Mutating a nanobody against an Achromatium SCP2 domain

The target is an SCP2 domain-containing protein from an unclassified Achromatium, possibly one domain of a longer chain.

Target sequence: MPYTRSCVSHYLTLPMQLLPQEVRYKIAAQILNMIFHKERNQGDLDFLENHQVRIALADANLDVLITLKNRQIYPITKDETPELTISGTIYDYLLLIAGREDPDTLFFQRRLSMQGDTGLGVHLKNFLAAIDYTTLPLGNFIQPTVNKGLSFYEWLM

Starting nanobody: QVQLQESGGGLVQAGGSLRLSCAASERTSSSYVVGWFRQGPGKEREFAAAITGSRDRTYYADSVKGRFTISRDNDKNTVYLQMNSLKPDDTAVYYCAALHFGDLSGGTPDSDYKYWGQGTQVTVSS

The two are predicted to dock like this:
């Protein structure tokens, strides 16, 4: 069977998919809090305060519904309708956080997509465009893992 | 509601240049993707160029890449399409279109765009 990014993404995320939703959502929120620690504390994410955003990994059929309270990202495990949904593949999200691809390009090419509240969407897109990706707290192990993940996906196609 | 008005069309000899303008009735700064589409005689409307986002990223159809340049003047709420090295095949009605950045699901199909100008005729004589 040929290796595809979608097929590989499914297998790589199987352990996460087997966890209860509540656990998956808490893990996802913690990862997001860690990645955007600086931006949260600077108030750059305050536009999310009390808003509901769904982040979806389309190639792994995984998502998380989140909100912001007091500059901290929390998961929403209740069945609530998101005000905004952002969707993309793991590879394209990795390109984004590594600073290897411009968010405007990813949205234009439909590699990342958004649906829902227009104003919230503009704020989120502007936030993503304003990040200095060289300063993200991807540390000694997260950044190499992101880089290795990107190299692996690029080898596949 | 955004209203768009194209200008700058006309008759030009092959090899010549024209600059199209798309003026918006409201501020369209970085909140909108602005695209140019064209419809030649007996052809379907096709994507030509677009400019997006707060970073003014530009995209071009292969048929115009290297000859057309899209740019934006946010202070004037105007997007320009500089068309150089024009060919008779570039003859078309050129439409300016806009899509709110938050609603974006792509940028090349004309069905992605909500707001449209009435078009301006460009005719390139051989």
């Amino acid at each position: 069977m040929p290796y595809t990014r979608s097929c590989v993404s499914h297998y790589l995320t199987l352990p996460m998919q087997l966890l209860p939703q509540e656990v998956r959502y808490k893990i996802a929120a913690q990862i997001l809090n860690m990645i955007f620690h600086k931006e949260r504390n600077q108030g750059d994410l305050d536009f999310l305060e009390n808003h509901q955003v769904r982040i979806a990994l389309a190639d792994a059929n995984l998502d998380v519904l989140i909100t912001l309270k007091n500059r901290q990202i929390y998961p929403i495990t209740k069945d609530e309708t998101p005000e905004l949904t952002i969707s993309g593949t793991i590879y394209d999200y990795l390109l984004l956080i590594a600073g290897r691809e411009d968010p405007d390009t990813l949205f234009f090419q439909r590699r990342l997509s958004m649906q829902g509240d227009t104003g919230l969407g503009v704020h989120l897109k502007n936030f993503l465009a304003a990040i200095d990706y060289t300063t993200l707290p991807l540390g000694n192990f997260i950044q190499p893992t992101v880089n290795k993940g990107l190299s692996f996906y690029e080898w596949l196609m | 509601q955004v209203q768009l008005q194209e200008s700058g069309g006309g008759l030009v000899q092959a090899g010549g240049s024209l600059r199209l303008s798309c003026a918006a009735s409201e501020r369209t700064s970085s909140s909108y993707v602005v695209g140019w589409f064209r419809q030649g005689p007996g052809k379907e409307r096709e994507f030509a160029a677009a400019i997006t986002g707060s970073r003014d990223r530009t995209y071009y159809a292969d048929s115009v890449k290297g000859r057309f340049t899209i740019s934006r003047d946010n202070d004037k709420n105007t997007v320009y399409l500089q068309m150089n090295s024009l060919k008779p095949d570039d003859t078309a009605v050129y439409y300016c279109a806009a899509l709110h950045f938050g609603d974006l699901s792509g940028g090349t199909p004309d069905s992605d765009y909500k707001y449209w100008g009435q078009g301006t005729q460009v005719t390139v004589s051989s």

Numbering is sequential along each chain, not by an antibody scheme. The site is largely helical, and the starting binder meets target D102, T105, F108, R110, K125 and A129, mainly through CDR2 and CDR3. All structures and binding changes here are computed, and none has been checked by measurement. Each mutant is compared with the parent, the best design so far.

1. Binder T52 grazes target D104, while binder G102 grazes target T118 and V122, and binder S105 target R110. Would T52I, G102M and S105N make a stronger or weaker candidate? Result: Stronger, by prediction, and this becomes the parent. M102 lies against target M114, Q115, G116, T118 and G121, and N105 against R110, while I52 touches only lightly. Binder D112 loses its salt bridge to R110. Methionine plausibly fills space that glycine left empty, though no mutation is tested alone.

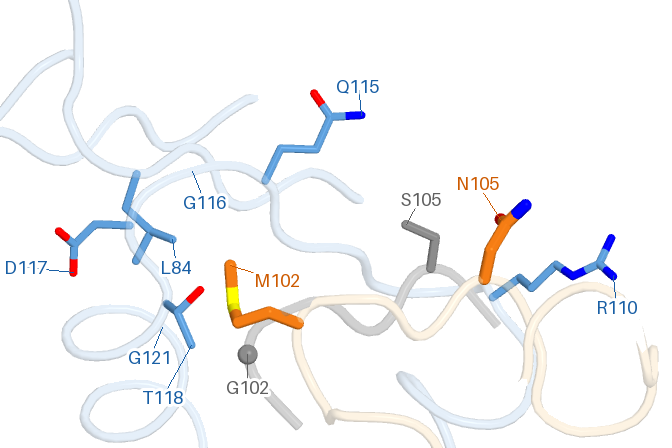
G102M and S105N near target R110, Q115, T118 and G121, with old side chains gray, new ones orange and target residues blue. Dashes in these pictures mark polar contacts in a single prediction; some don't hold up in repeat predictions, and the text doesn't count them.

2. Binder G107 and T108 meet target F108, by a backbone hydrogen bond and by packing, and binder G106 skims F108 and R110. Do G106Y, G107W and T108I hurt binding? Result: No, predicted binding is essentially unchanged, so the parent stays. Y106 and I108 engage target R110, but W107 finds no lasting partner and binder R55 loses its salt bridge to target D102. Gains and losses may cancel.

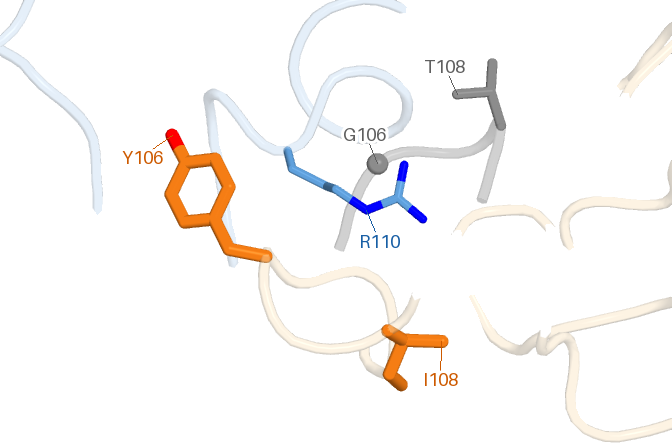
G106Y and T108I near target R110, with the old binder laid onto the new pose.

3. Binder H100, in CDR3, lightly touches target T118 and V122. If built, would H100S beat the parent? Result: Probably not; it is predicted to fall short and is dropped. The model cannot place it reliably, so no contacts explain the loss. The histidine ring may help shape the loop.

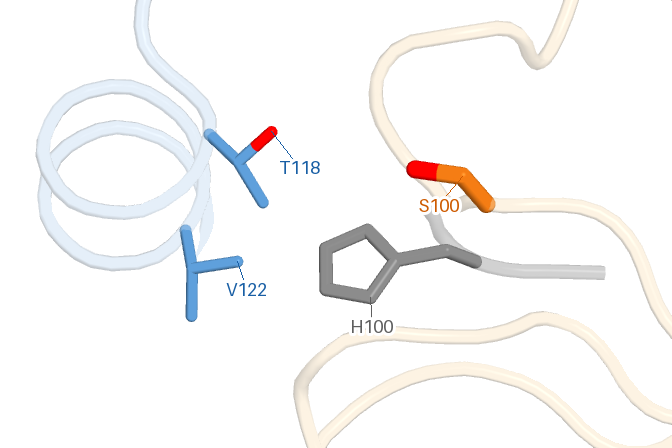
H100S beside target T118 and V122.

4. Binder R57, in CDR2, rests against target D102 and D104, forming a salt bridge with D102. Does R57T give better affinity? Result: Yes, better predicted affinity, making it the parent. T57 hydrogen-bonds to D102, binder F101 gains target G121 and V122, and the binder's L104 backbone bonds to target R110. With binder R55 already paired to D102, a second long, charged side chain may be more hindrance than help.

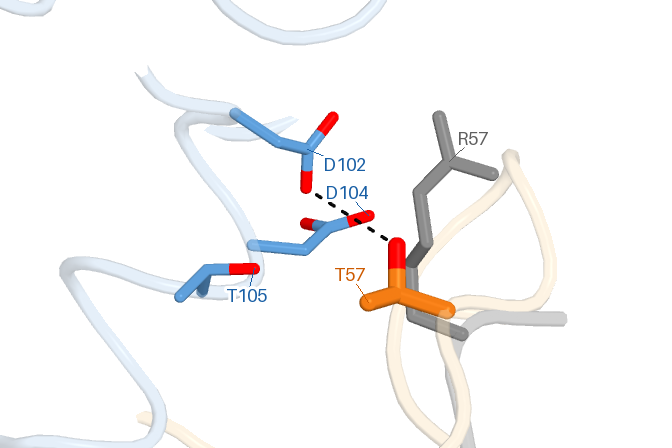
R57T beside target D102, D104 and T105.

5. Binder Y59 hydrogen-bonds to target T105 and leans on F108. Binder L104 contacts target F108 and R110, and binder G107 brushes F108. Do Y59F, L104P and G107R make the binder stick better? Result: No, modelled binding stays roughly level, and the parent is kept. F59 lacks the bonding hydroxyl, P104 loses steady contact and R107 only grazes the target. New backbone bonds to target D104 and R110 may compensate.

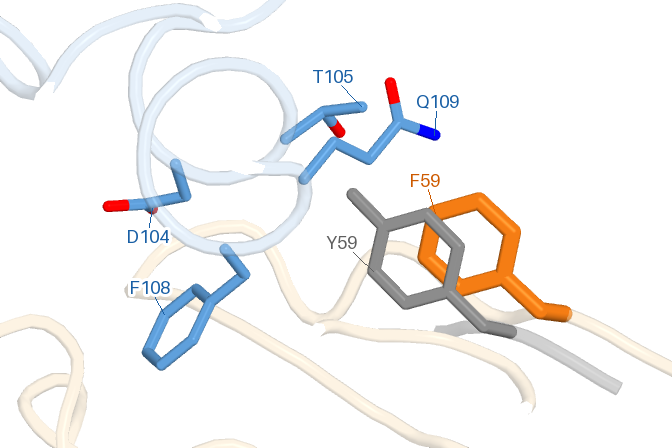
Y59F near target T105, F108 and Q109.

6. Binder G106 skims target F108 and R110. How does binding shift, if at all, with G106T? Result: It doesn't shift appreciably in the prediction, so the parent stands. T106 only brushes R110, whose bond to the binder's backbone passes from L104 to N105. The loop seems to accommodate a side chain here without profiting from it.

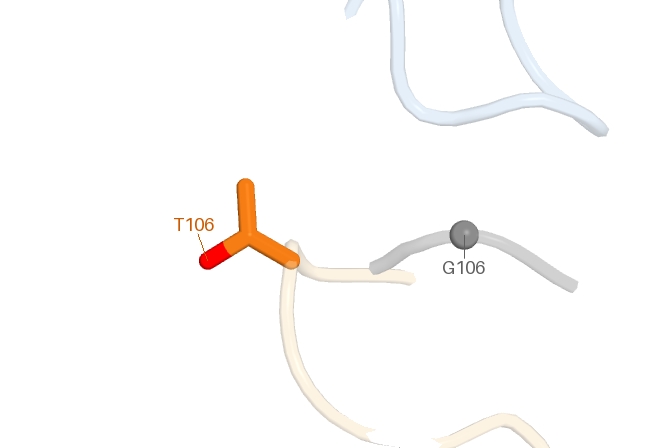
G106T, with the old binder laid onto the new pose and no target residue close enough to draw.

7. Binder F101 nestles among target F107, M114, G121, V122 and K125. Binder G53 grazes target D104 and K125, and binder N105 grazes R110. Would G53L, F101L and N105Y make a stronger or weaker candidate? Result: Far weaker, the prediction suggests, and it is discarded. No trustworthy pose emerges. Losing the aromatic ring from a largely nonpolar patch is one suspect, but added bulk at either other position could also be responsible.

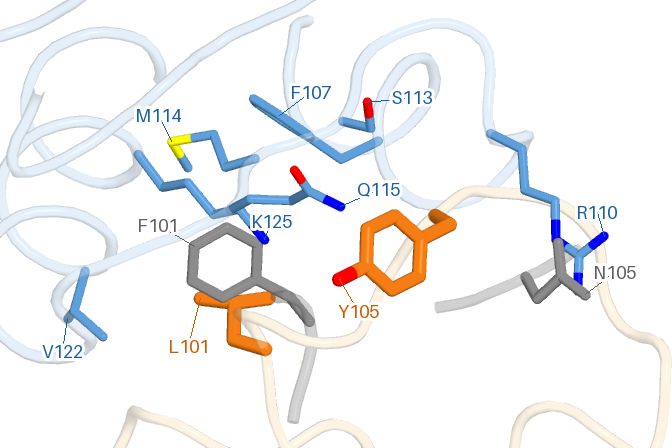
F101L and N105Y near target F107, R110, M114, V122 and K125.

8. Binder H100 sits against target T118, and binder G106 skims target F108 and R110. Do H100L and G106S hurt binding? Result: Yes, they hurt predicted binding and are not kept. S106 stays peripheral, L100 makes no lasting contact, and binder F101 loses target G121 and V122. Together with H100S, this suggests that histidine helps position its aromatic neighbour.

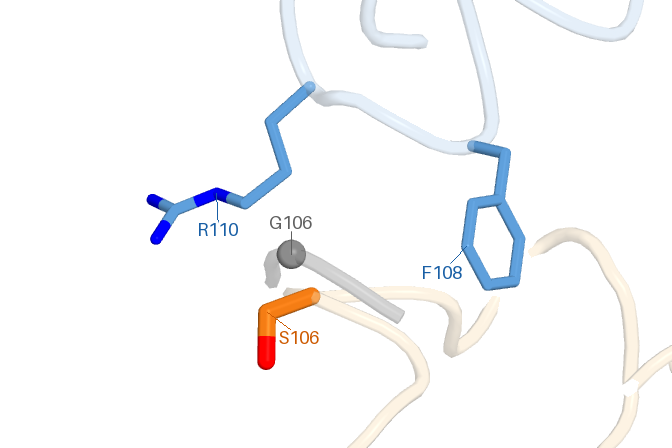
G106S near target F108 and R110.

9. Binder S31 brushes target V122, binder S54 brushes target D104, K125 and A129, and binder T108 lies against target F108. Would S31E, S54Q and T108V beat the parent? Result: Probably not; they are predicted to be even, and the parent remains. E31 settles against V122, V108 keeps F108 and Q54 makes only glancing contact. Binder Y59 loses target T105, perhaps offsetting any gain.

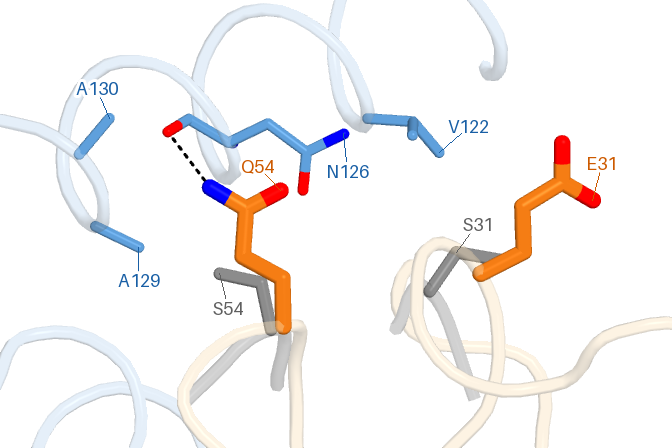
S54Q and S31E near target V122, N126 and A129.

10. Binder T57 hydrogen-bonds to target D102, and binder G106 skims target F108 and R110. Do T57L and G106D give better affinity? Result: Yes, computed affinity improves, and this is the new parent. L57 rests against D102, while D106 only grazes R110, which now bonds to the binder's N105 backbone. Position 57 apparently needs no polar bond. Aspartate might add a loose attraction to R110, but the two effects cannot be separated.

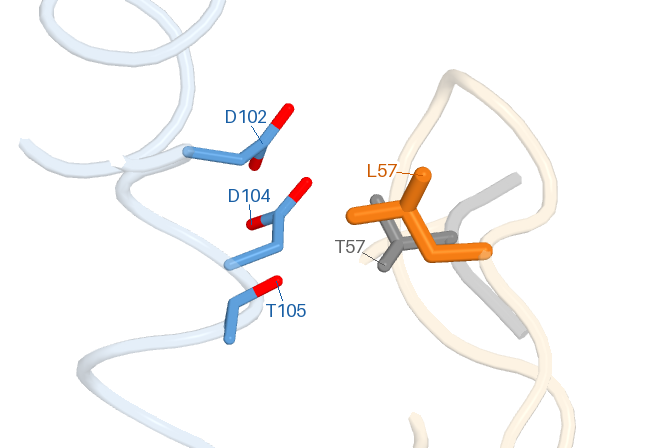
T57L beside target D102, D104 and T105.

11. The backbones of binder S30 and S54 hydrogen-bond to target K125 and D104, respectively. Do S30N and S54D make the binder stick better? Result: No, they make modelled binding worse and are dropped. N30 keeps its bond, but D54 loses the one to D104. Repulsion between the two aspartates is a plausible cause.

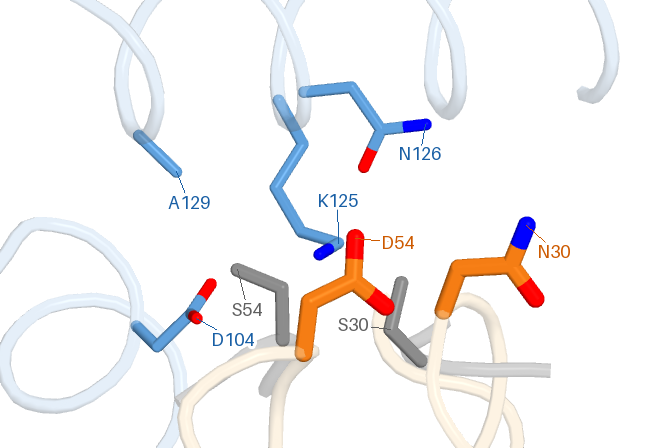
S30N and S54D near target D104, K125 and N126.

12. Binder T108, in CDR3, now has no persistent contact with the target. How does binding shift with T108Y? Result: Sharply downward in the prediction, so the parent stays. Y108 reaches target F108 and binder N105 settles against R110, so the contacts do not explain the drop. Isoleucine and valine were tolerated in earlier combinations, hinting that this loop position prefers a compact, beta-branched residue.

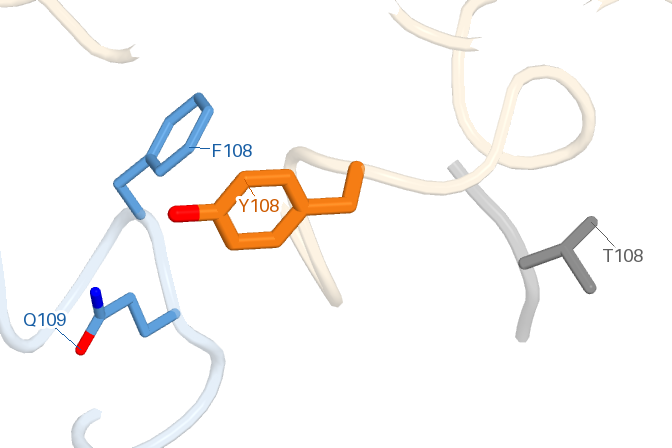
T108Y near target F108 and Q109, with the old binder laid onto the new pose.

13. Binder V33, in CDR1, lies against target F108, while binder D112 has no steady partner on the target. Would V33T and D112T make a stronger or weaker candidate? Result: Much weaker, as computed, and it is set aside. T33 still meets F108 and T112 stays clear, but the binder's N105 backbone loses its bond to R110. A hydroxyl may suit the aromatic ring poorly, or D112 may support CDR3.

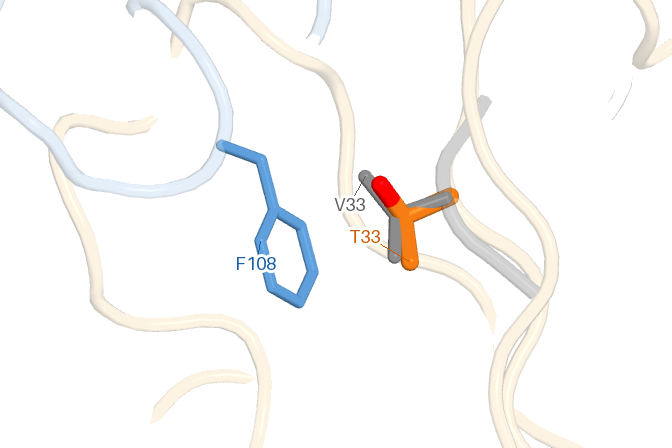
V33T beside target F108.

14. Binder M102 spans target M114, Q115, T118 and G121, and binder D106 grazes target R110. Do M102V and D106S hurt binding? Result: Yes, predicted binding suffers badly, and neither is kept. The pose is too uncertain to read. Short, branched valine probably cannot match methionine's reach, though the lost negative charge may also matter.

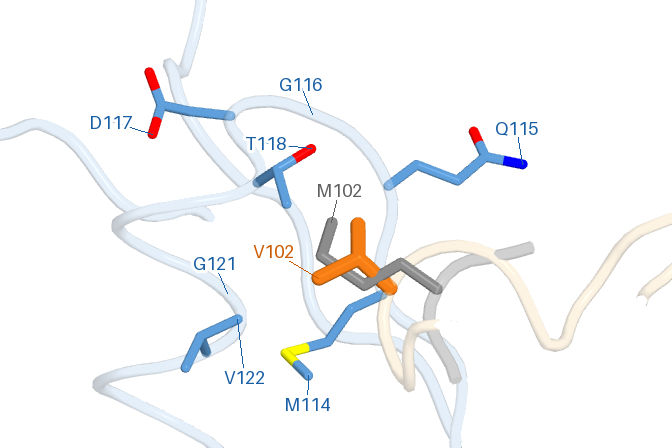
M102V near target M114, Q115, T118 and G121.

15. Binder R55 forms a salt bridge with target D102 and hydrogen-bonds to the A129 backbone. Binder L104 lies against target F108 and R110. Would R55K and L104I beat the parent? Result: Probably not; the prediction has them even, leaving the parent in place. K55 keeps the salt bridge without the A129 bond, and I104 keeps F108 without R110. These conservative swaps seem to preserve what matters most.

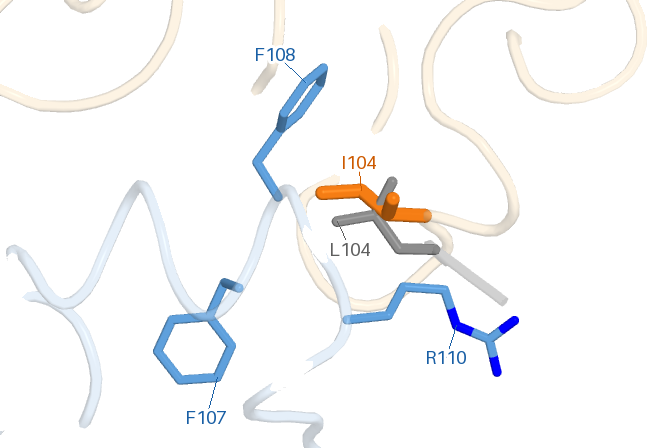
L104I near target F107, F108 and R110.

16. Binder R55 still links target D102 and A129. Does R55T give better affinity? Result: No, far poorer predicted affinity, so arginine stays. T55 merely brushes target D102 and D104, and binder A50 loses target F108. Since lysine was tolerated, the need appears to be a long, positive side chain that reaches D102.

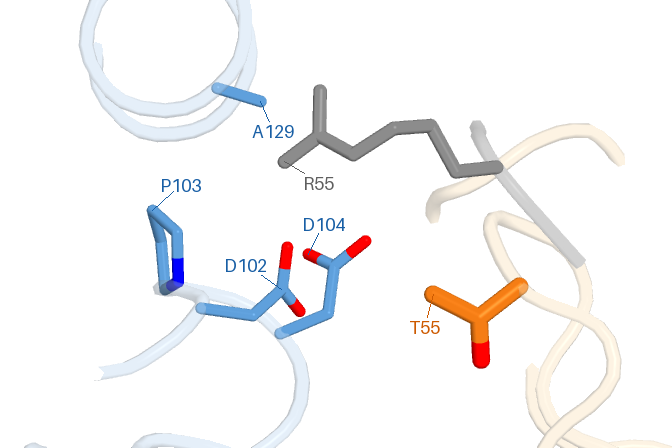
R55T near target D102, D104 and A129.

17. Binder L99, in CDR3, makes no lasting contact with the target. Does L99I make the binder stick better? Result: Yes, it improves predicted binding and is carried forward. I99 makes no lasting contact either, so the interface offers no explanation. Beta-branching may steady the stretch leading into binder H100, F101 and M102.

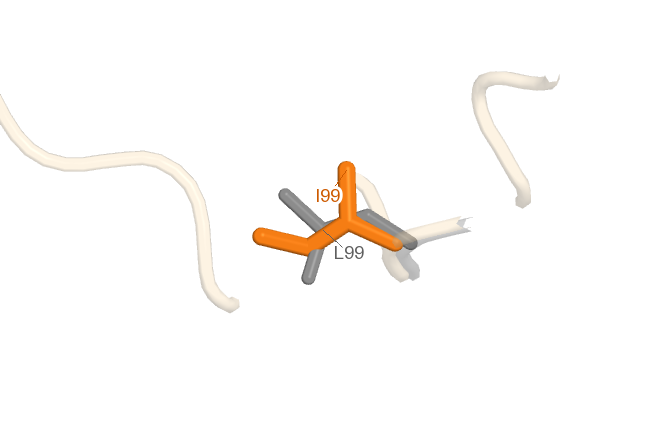
L99I, with no target residue close enough to draw.

The best design overall carries T52I, R57L, L99I, G102M, S105N and G106D. It is predicted to bind far better than the start, with a confidently modelled interface.

Final sequence: QVQLQESGGGLVQAGGSLRLSCAASERTSSSYVVGWFRQGPGKEREFAAAIIGSRDLTYYADSVKGRFTISRDNDKNTVYLQMNSLKPDDTAVYYCAAIHFMDLNDGTPDSDYKYWGQGTQVTVSS

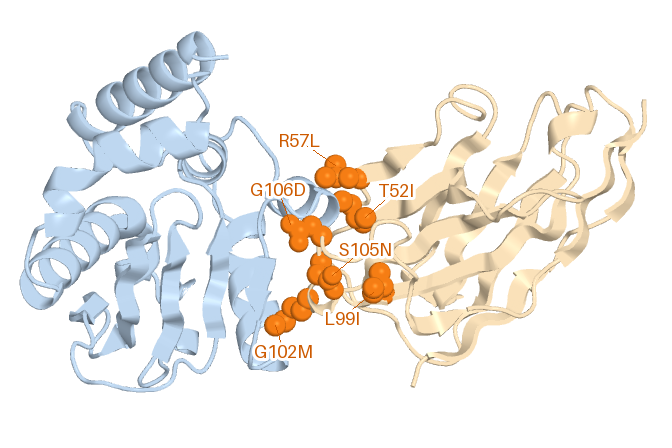
The final complex, with the target pale blue, the binder pale orange and side chains that differ from the start as orange spheres.

For this target, the predictions favor aromatic F101 and long, flexible M102 in the binder, covering the patch around target M114, T118 and G121, with H100 beside them and isoleucine at 99. They favor surrounding target F108 with hydrophobic side chains, here binder V33, A50, I52, Y59 and L104. Near target D102, they favor a positive charge at binder 55 and an uncharged residue at 57. Backbone hydrogen bonds from binder S30, S54 and N105 to target K125, D104 and R110 complete the interface.

The clearest things to avoid, by prediction, are threonine at binder 55, serine at 100 and tyrosine at 108. Combined mutations also caution against shrinking binder 101 or 102, placing an acid at 54, or making 33 polar.